Tuning a nanobody against a CheW-like domain-containing protein

The target is a CheW-like domain-containing protein from Gammaproteobacteria: MEQDVKQLQFTDTVPVLMLPSQRKHLLLPNVNVAEFVPASSLQPVAEGPPWLLGMMEWRGQSIPLISFEKLNGDPMQDEDAGSGQVAILNGISGRAGLPFYGIRCYGIPRQARIAKEDLKTDDHAEPGRVELSQVRLAGDAAVIPDLEIIEAQISRVLMN

The starting nanobody, numbered sequentially along its chain: QVQLQESGGGLVQAGGSLRLSCAASEHTDSIYAMGWFRQAPGKEREFVAAIKVSDGSTYYADSVKGRFTISRDNAKRTQYLQMSSLKPEDTAVYYCAASFYPRPPTQTNIYDYWGQGTQVTVSS

Modelled complex:
């Protein structure tokens, strides 16, 4: 068995959760998402940035809900009415006071398997404020969000 | 919210100098970069200079390199743009900007806090 190098390349698919934003998919490991819930009423945050939509109640906790599009500097339509979904994410940065937070989604998330080849970066575009990389997935725009930067921005606003 | 206030603009003859200042009304240790941008009538806002707060690294547009110097007084959380050898094409409204995003400070899209601008006019 002298094909060890080729076998290292053979099985690289990574399961991801695809969160629909208005214009692109956010690609996240399944373990980062604690729950999907319907949008609920929010408590506003005084003098907060536009990307901080408010505080929502989730499992007896008040957690921040953010707009990925506004935080990232993406163009978007502002819509508050009607149905919507929230992805509740586990905090990963170890920052005190942010064990969970929500990201507004625009549709039903999907699980997918992504091959190494599918993760080609788009070298022609400047990344958004909170993107690790931009990728193409079956012709659709997708991004890998930078969760450490996202959580740092939330903590800056809420812990200050 | 970070609020930024520029000062030091005005009318100056070509070859002259001006020093612009930008003070933040609310101080935070989280600011990653401070920048200066300018906009002449009918043109897009363009990058002029930036400084990273953590290490003082500086960045300049090619059009101002060697003539403009950005600096920062960390204790006062104030940055300065020293402009020398001014030319009529430097005439513009100059904007101070701040970013909390650890991205290249020359990228306009990372700046989400802006001052109201100060006019610099360079006469021939």

All structures and binding outcomes here are computed predictions, not measurements.

Which is predicted to bind more tightly, the starting nanobody or a variant with S30F and P102K? The starting nanobody, by far, so it remains the template, the best design so far on which each round builds. Its Ser30 in CDR1 grazes target Arg156, and its Pro102 in CDR3 rests against target Ile149. The variant cannot be placed reliably on the target, and neither substitution can be blamed alone.

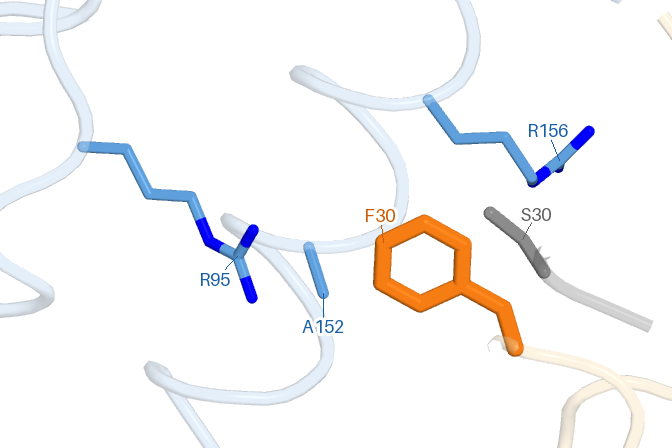
S30F near target Arg95, Ala152 and Arg156, with the old side chain gray, the new one orange and target residues blue. The close-ups each come from a single predicted structure, whose polar contacts are dashed; only those that persist from model to model count as bonds in the text.

If we swap in D112E, does the modelled hold on the target change? Yes, it improves, and this variant becomes the template. In CDR3, Asp112 lies against target Arg129. Glu112 keeps that contact and adds a hydrogen bond to target Trp51 and a salt bridge with target Arg156, probably because its extra methylene lets the carboxylate reach them.

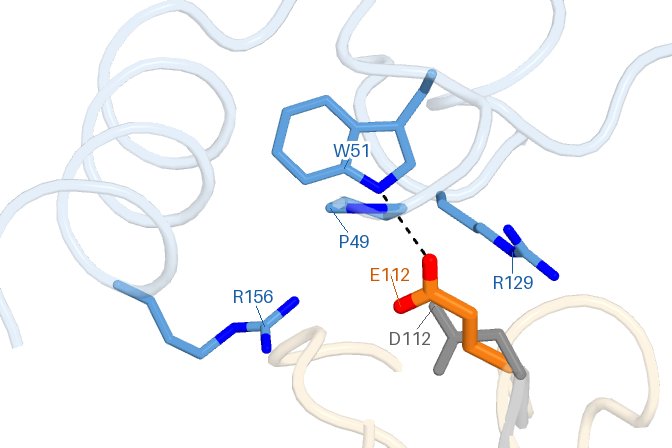
D112E with target Pro49, Trp51, Arg129 and Arg156.

After R103K, is the nanobody expected to bind more or less avidly? More avidly, and the substitution joins the template. Arg103 in CDR3 hydrogen-bonds to the target backbone at Arg129 and Glu131 and pairs with target Asp146. Lys103 keeps only the bond to Glu131, while binder Ser30 settles against target Arg156. These contacts do not readily explain the gain.

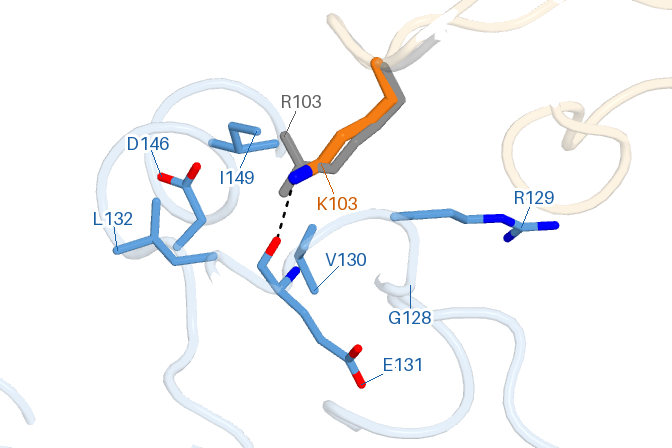
R103K with target Arg129, Glu131 and Asp146.

Does the S30D variant gain or lose predicted affinity? Neither; it is about the same, and the template keeps Ser30. That serine sits against target Arg156, whereas Asp30 only brushes it. Opposite charges look promising, but no salt bridge appears.

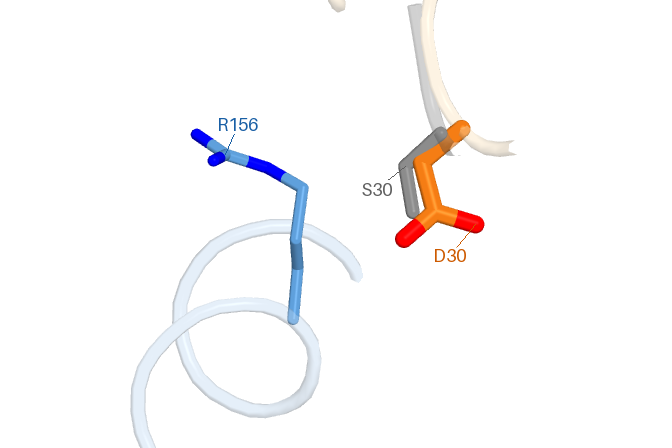
S30D beside target Arg156.

Compare a variant carrying Y101F and Q107R with the template: which is predicted to bind more tightly? The template, by a wide margin. Its CDR3 residue Tyr101 nestles among target Leu71, Arg129, Val130 and Gln153, and its Gln107 touches target Glu126. In the variant the nanobody shifts: Phe101 meets target Pro29 and Ile144 instead, Arg107 finds no lasting partner, and binder Ser30 and Glu112 part from target Arg156 and Arg129, respectively. This round alone cannot separate the two substitutions.

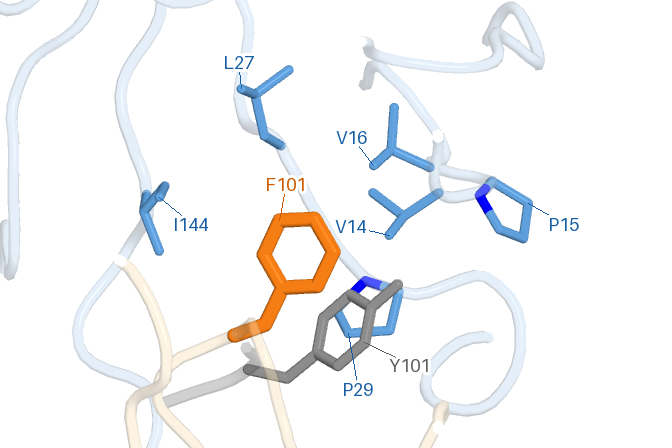
Y101F near target Pro29 and Ile144, with the old binder laid onto the new pose.

If we swap in N109D, is the nanobody expected to hold on any differently? Yes, its hold weakens, and the template stands. Asn109 in CDR3 hydrogen-bonds to the backbone of target Pro127 and, through its own backbone, to target Arg129. Asp109 retains only the latter bond. The likely reason is that an amide can donate a hydrogen bond to a backbone carbonyl, while a carboxylate cannot.

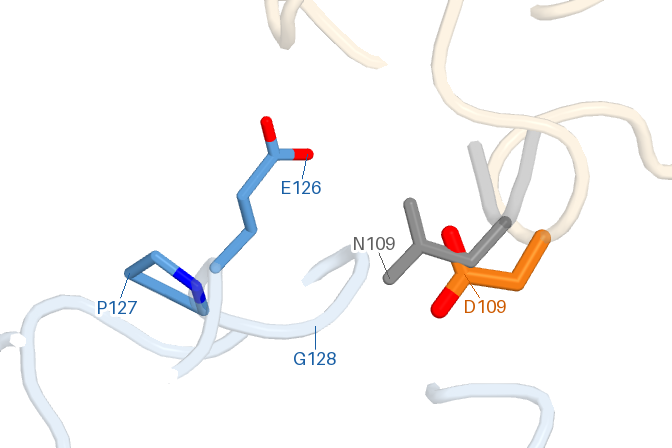
N109D with target Glu126, Pro127 and Gly128.

After Q107R alone, is modelled binding more or less avid? Apparently neither, so the template keeps Gln107. Arg107 preserves the contact with target Glu126, forms a salt bridge with it and hydrogen-bonds to the backbone of target Pro127, yet these additions bring no clear benefit. Since Q107R is tolerated, the earlier paired loss points to Y101F and its missing hydroxyl.

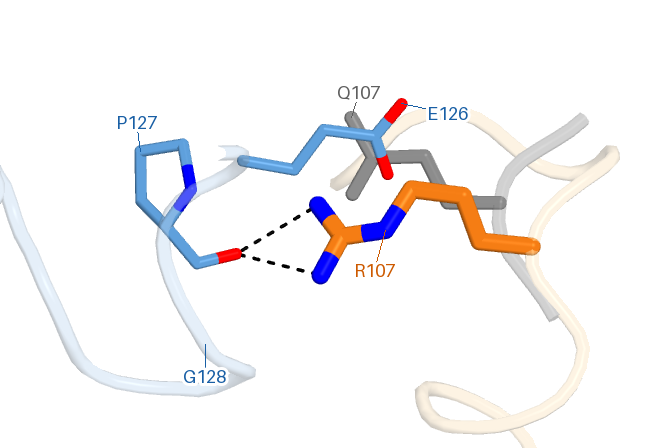
Q107R with target Glu126, Pro127 and Gly128.

Does the N109F variant gain or lose computed affinity? It loses a great deal and is set aside. Binder Asn109 links to target Pro127 and Arg129, but with phenylalanine there, no dependable binding arrangement emerges. The ring cannot supply the amide's hydrogen bond and may also be too bulky beside this target loop.

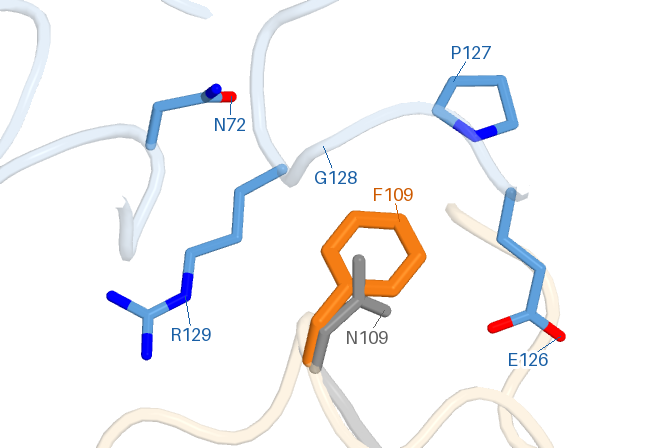
N109F laid onto the earlier design's pose, near target Asn72, Pro127 and Arg129.

Between the template and a variant with Y101T and Q107N, which is predicted to bind more tightly? The template, by a long way. Binder Tyr101 fills the site around target Leu71 and Val130, and binder Gln107 reaches target Glu126. Both replacements are shorter, and the variant's placement is too uncertain to assign contacts. Losing the aromatic ring is a plausible cause, though it is not isolated here.

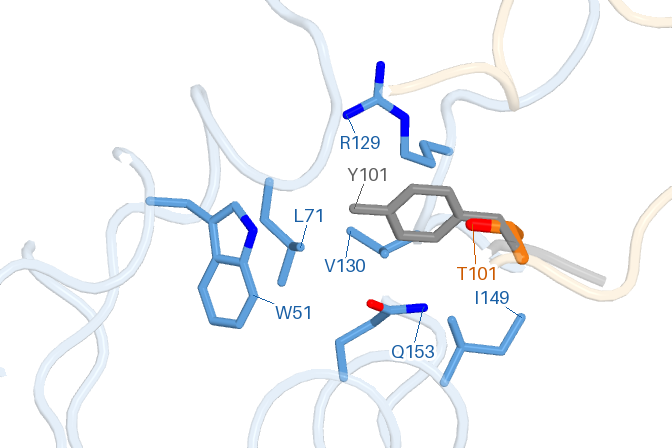
Y101T with target Leu71, Arg129, Val130 and Gln153.

If we swap in N109F and Y111D together, does the modelled hold change? Yes, it becomes far weaker, and neither is kept. In the template, the backbones of CDR3 residues Asn109 and Tyr111 hydrogen-bond to target Arg129, and Asn109 also bonds to target Pro127. The variant finds no convincing fit. N109F is already very damaging alone, so the effect of Y111D remains unknown.

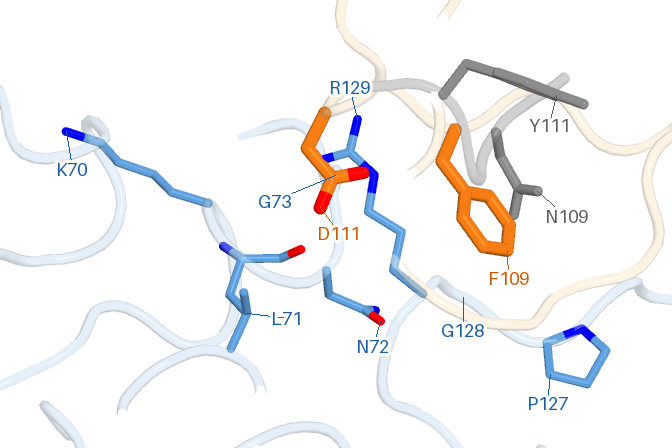
N109F and Y111D laid onto the earlier design's pose, near target Leu71, Asn72, Pro127 and Arg129.

After F100R, is binding expected to be more or less avid? Less avid, and the template keeps Phe100. This CDR3 residue leans on target Arg156 and hydrogen-bonds through its backbone to target Gln153. Arg100 still touches Arg156 but loses that bond and brings like charges together, which probably causes repulsion. Binder Tyr101 gains contact with target Ile149 and binder Lys103 pairs with target Asp146, but binder Ser30 leaves target Arg156 and binder Glu112 lets go of target Trp51 and Arg129.

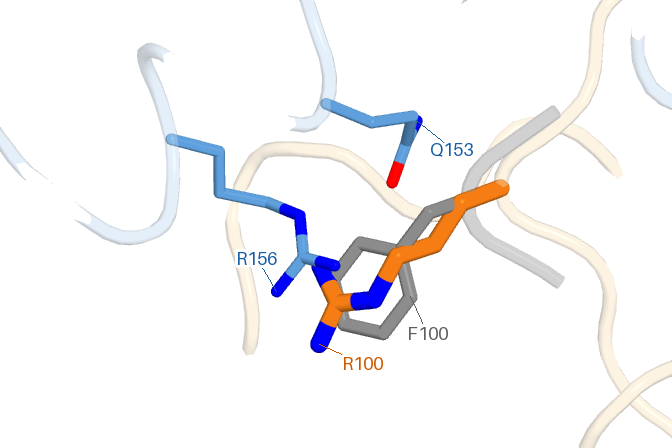
F100R with target Gln153 and Arg156.

Does a variant with K103F and Y111N gain or lose predicted affinity? It suffers a large loss, leaving the template unchanged. Binder Lys103 bonds to the backbone of target Glu131, and the backbone of binder Tyr111 to target Arg129; what their replacements touch is unresolved. Phenylalanine lacks lysine's charge and side-chain hydrogen-bond donor, which may explain the loss, but removing the tyrosine ring could matter too.

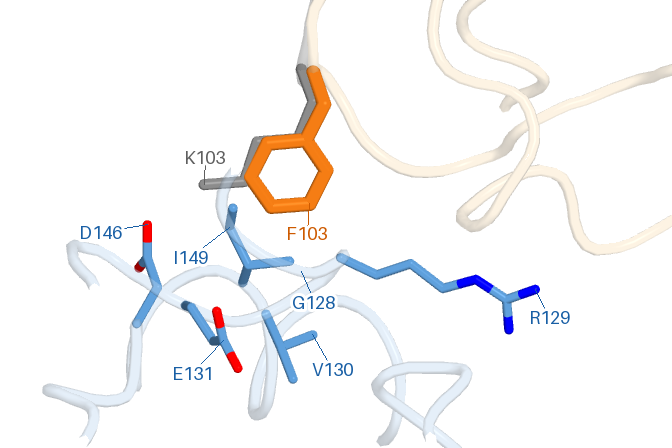
K103F laid onto the earlier design's pose, near target Arg129, Glu131 and Asp146.

Compare a variant carrying P104R and Q107R with the template: which is predicted to bind more tightly? The variant, which becomes the template. Pro104 in CDR3 has no consistent partner, whereas Arg104 forms a salt bridge with target Glu126. Where binder Gln107 merely touches Glu126, Arg107 also pairs with it and bonds to the backbone of target Pro127. Elsewhere, binder Gln1 bonds to the backbone of target Glu47, binder Lys103 replaces Glu112 against target Arg129, and binder Ser30 leaves target Arg156. Since Q107R alone is neutral, P104R appears to supply the gain, perhaps in partnership with it.

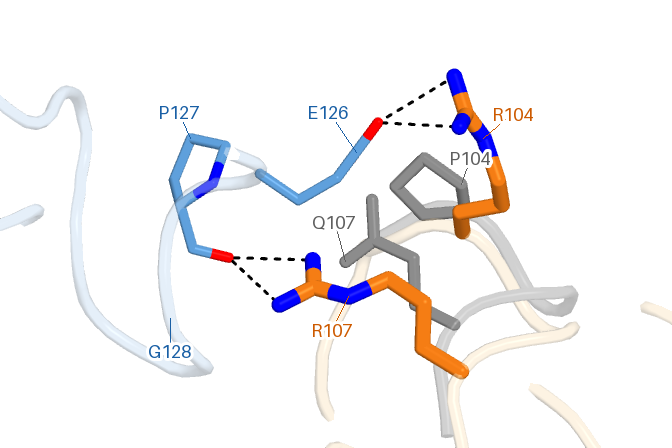
P104R and Q107R with target Glu126, Pro127 and Gly128.

If we swap in E112R, does the modelled hold change? Yes, it falls sharply, and the template stands. Binder Glu112 engages target Trp51 and Arg156, while the Arg112 variant has no well-defined position on the target. Reversing the charge likely turns attraction to Arg156 into repulsion.

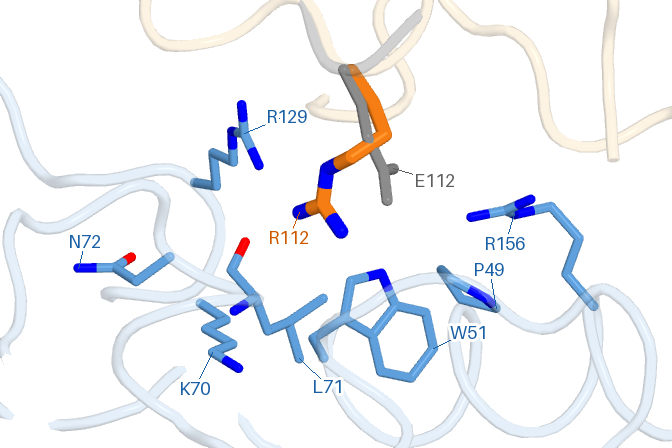
E112R laid onto the earlier design's pose, near target Trp51, Arg129 and Arg156.

After Y101W and Y113L, is binding expected to be more or less avid? Far less avid, so both are dropped. Binder Tyr101 fits among target Leu71, Arg129, Val130 and Gln153, while Tyr113 in CDR3 only skims target Pro49 and Arg156. The variant yields no trustworthy complex. Tryptophan may be too large for a site that suits tyrosine, though Y113L could contribute.

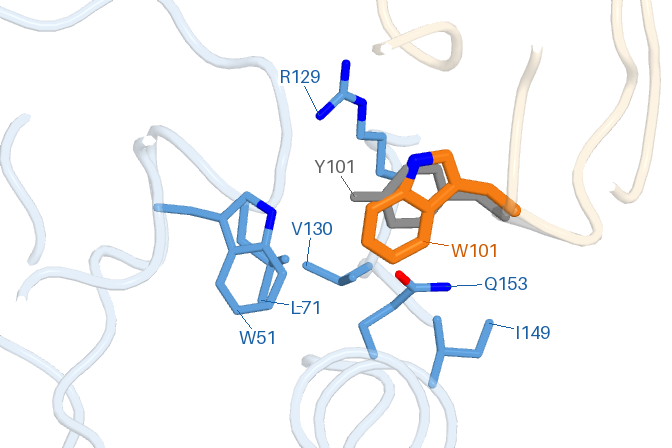
Y101W with target Leu71, Arg129, Val130 and Gln153.

Does the E112G variant gain or lose predicted affinity? It loses heavily, and the template keeps Glu112. Glycine has no side chain to reach target Trp51 or Arg156, and the nanobody's placement becomes uncertain. Together with the aspartate and arginine results, this suggests that the position needs both negative charge and reach.

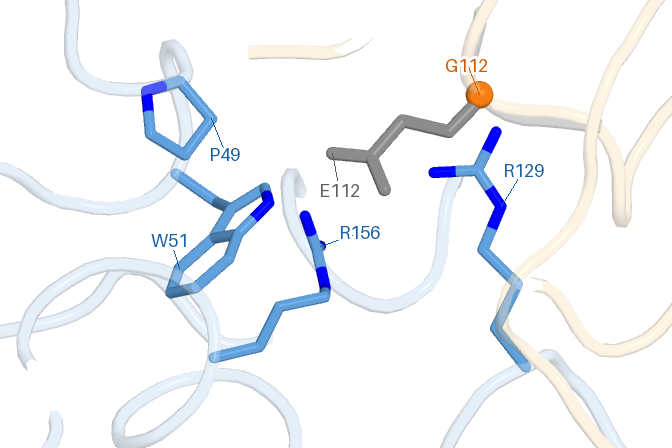
E112G laid onto the earlier design's pose, near target Trp51, Arg129 and Arg156.

The best design carries D112E, R103K, P104R and Q107R, has a confidently modelled interface, and is predicted to bind far better than the start: QVQLQESGGGLVQAGGSLRLSCAASEHTDSIYAMGWFRQAPGKEREFVAAIKVSDGSTYYADSVKGRFTISRDNAKRTQYLQMSSLKPEDTAVYYCAASFYPKRPTRTNIYEYWGQGTQVTVSS

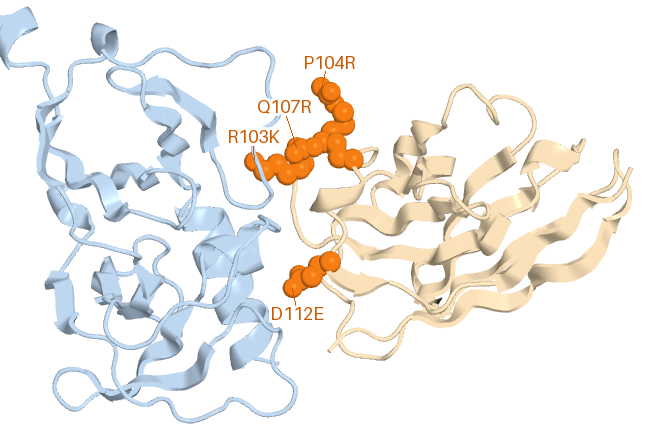
The final complex, with the target pale blue, the binder pale orange and the side chains changed from the start as orange spheres.

The predictions favor an interface carried by CDR3. On the binder, they favor glutamate at 112 to reach target Trp51 and Arg156, arginines at 104 and 107 together beside target Glu126, and lysine over arginine at 103. They also favor keeping Phe100 against target Arg156, Tyr101 by target Leu71 and Val130, and the small amide of Asn109 by target Pro127. They disfavor positive charge at binder positions 100 and 112, glycine at 112, and an acid or bulky ring at 109. Every variant replacing binder Tyr101, Pro102 or Tyr111 fares much worse, but always alongside another substitution, so the case for keeping those is less direct.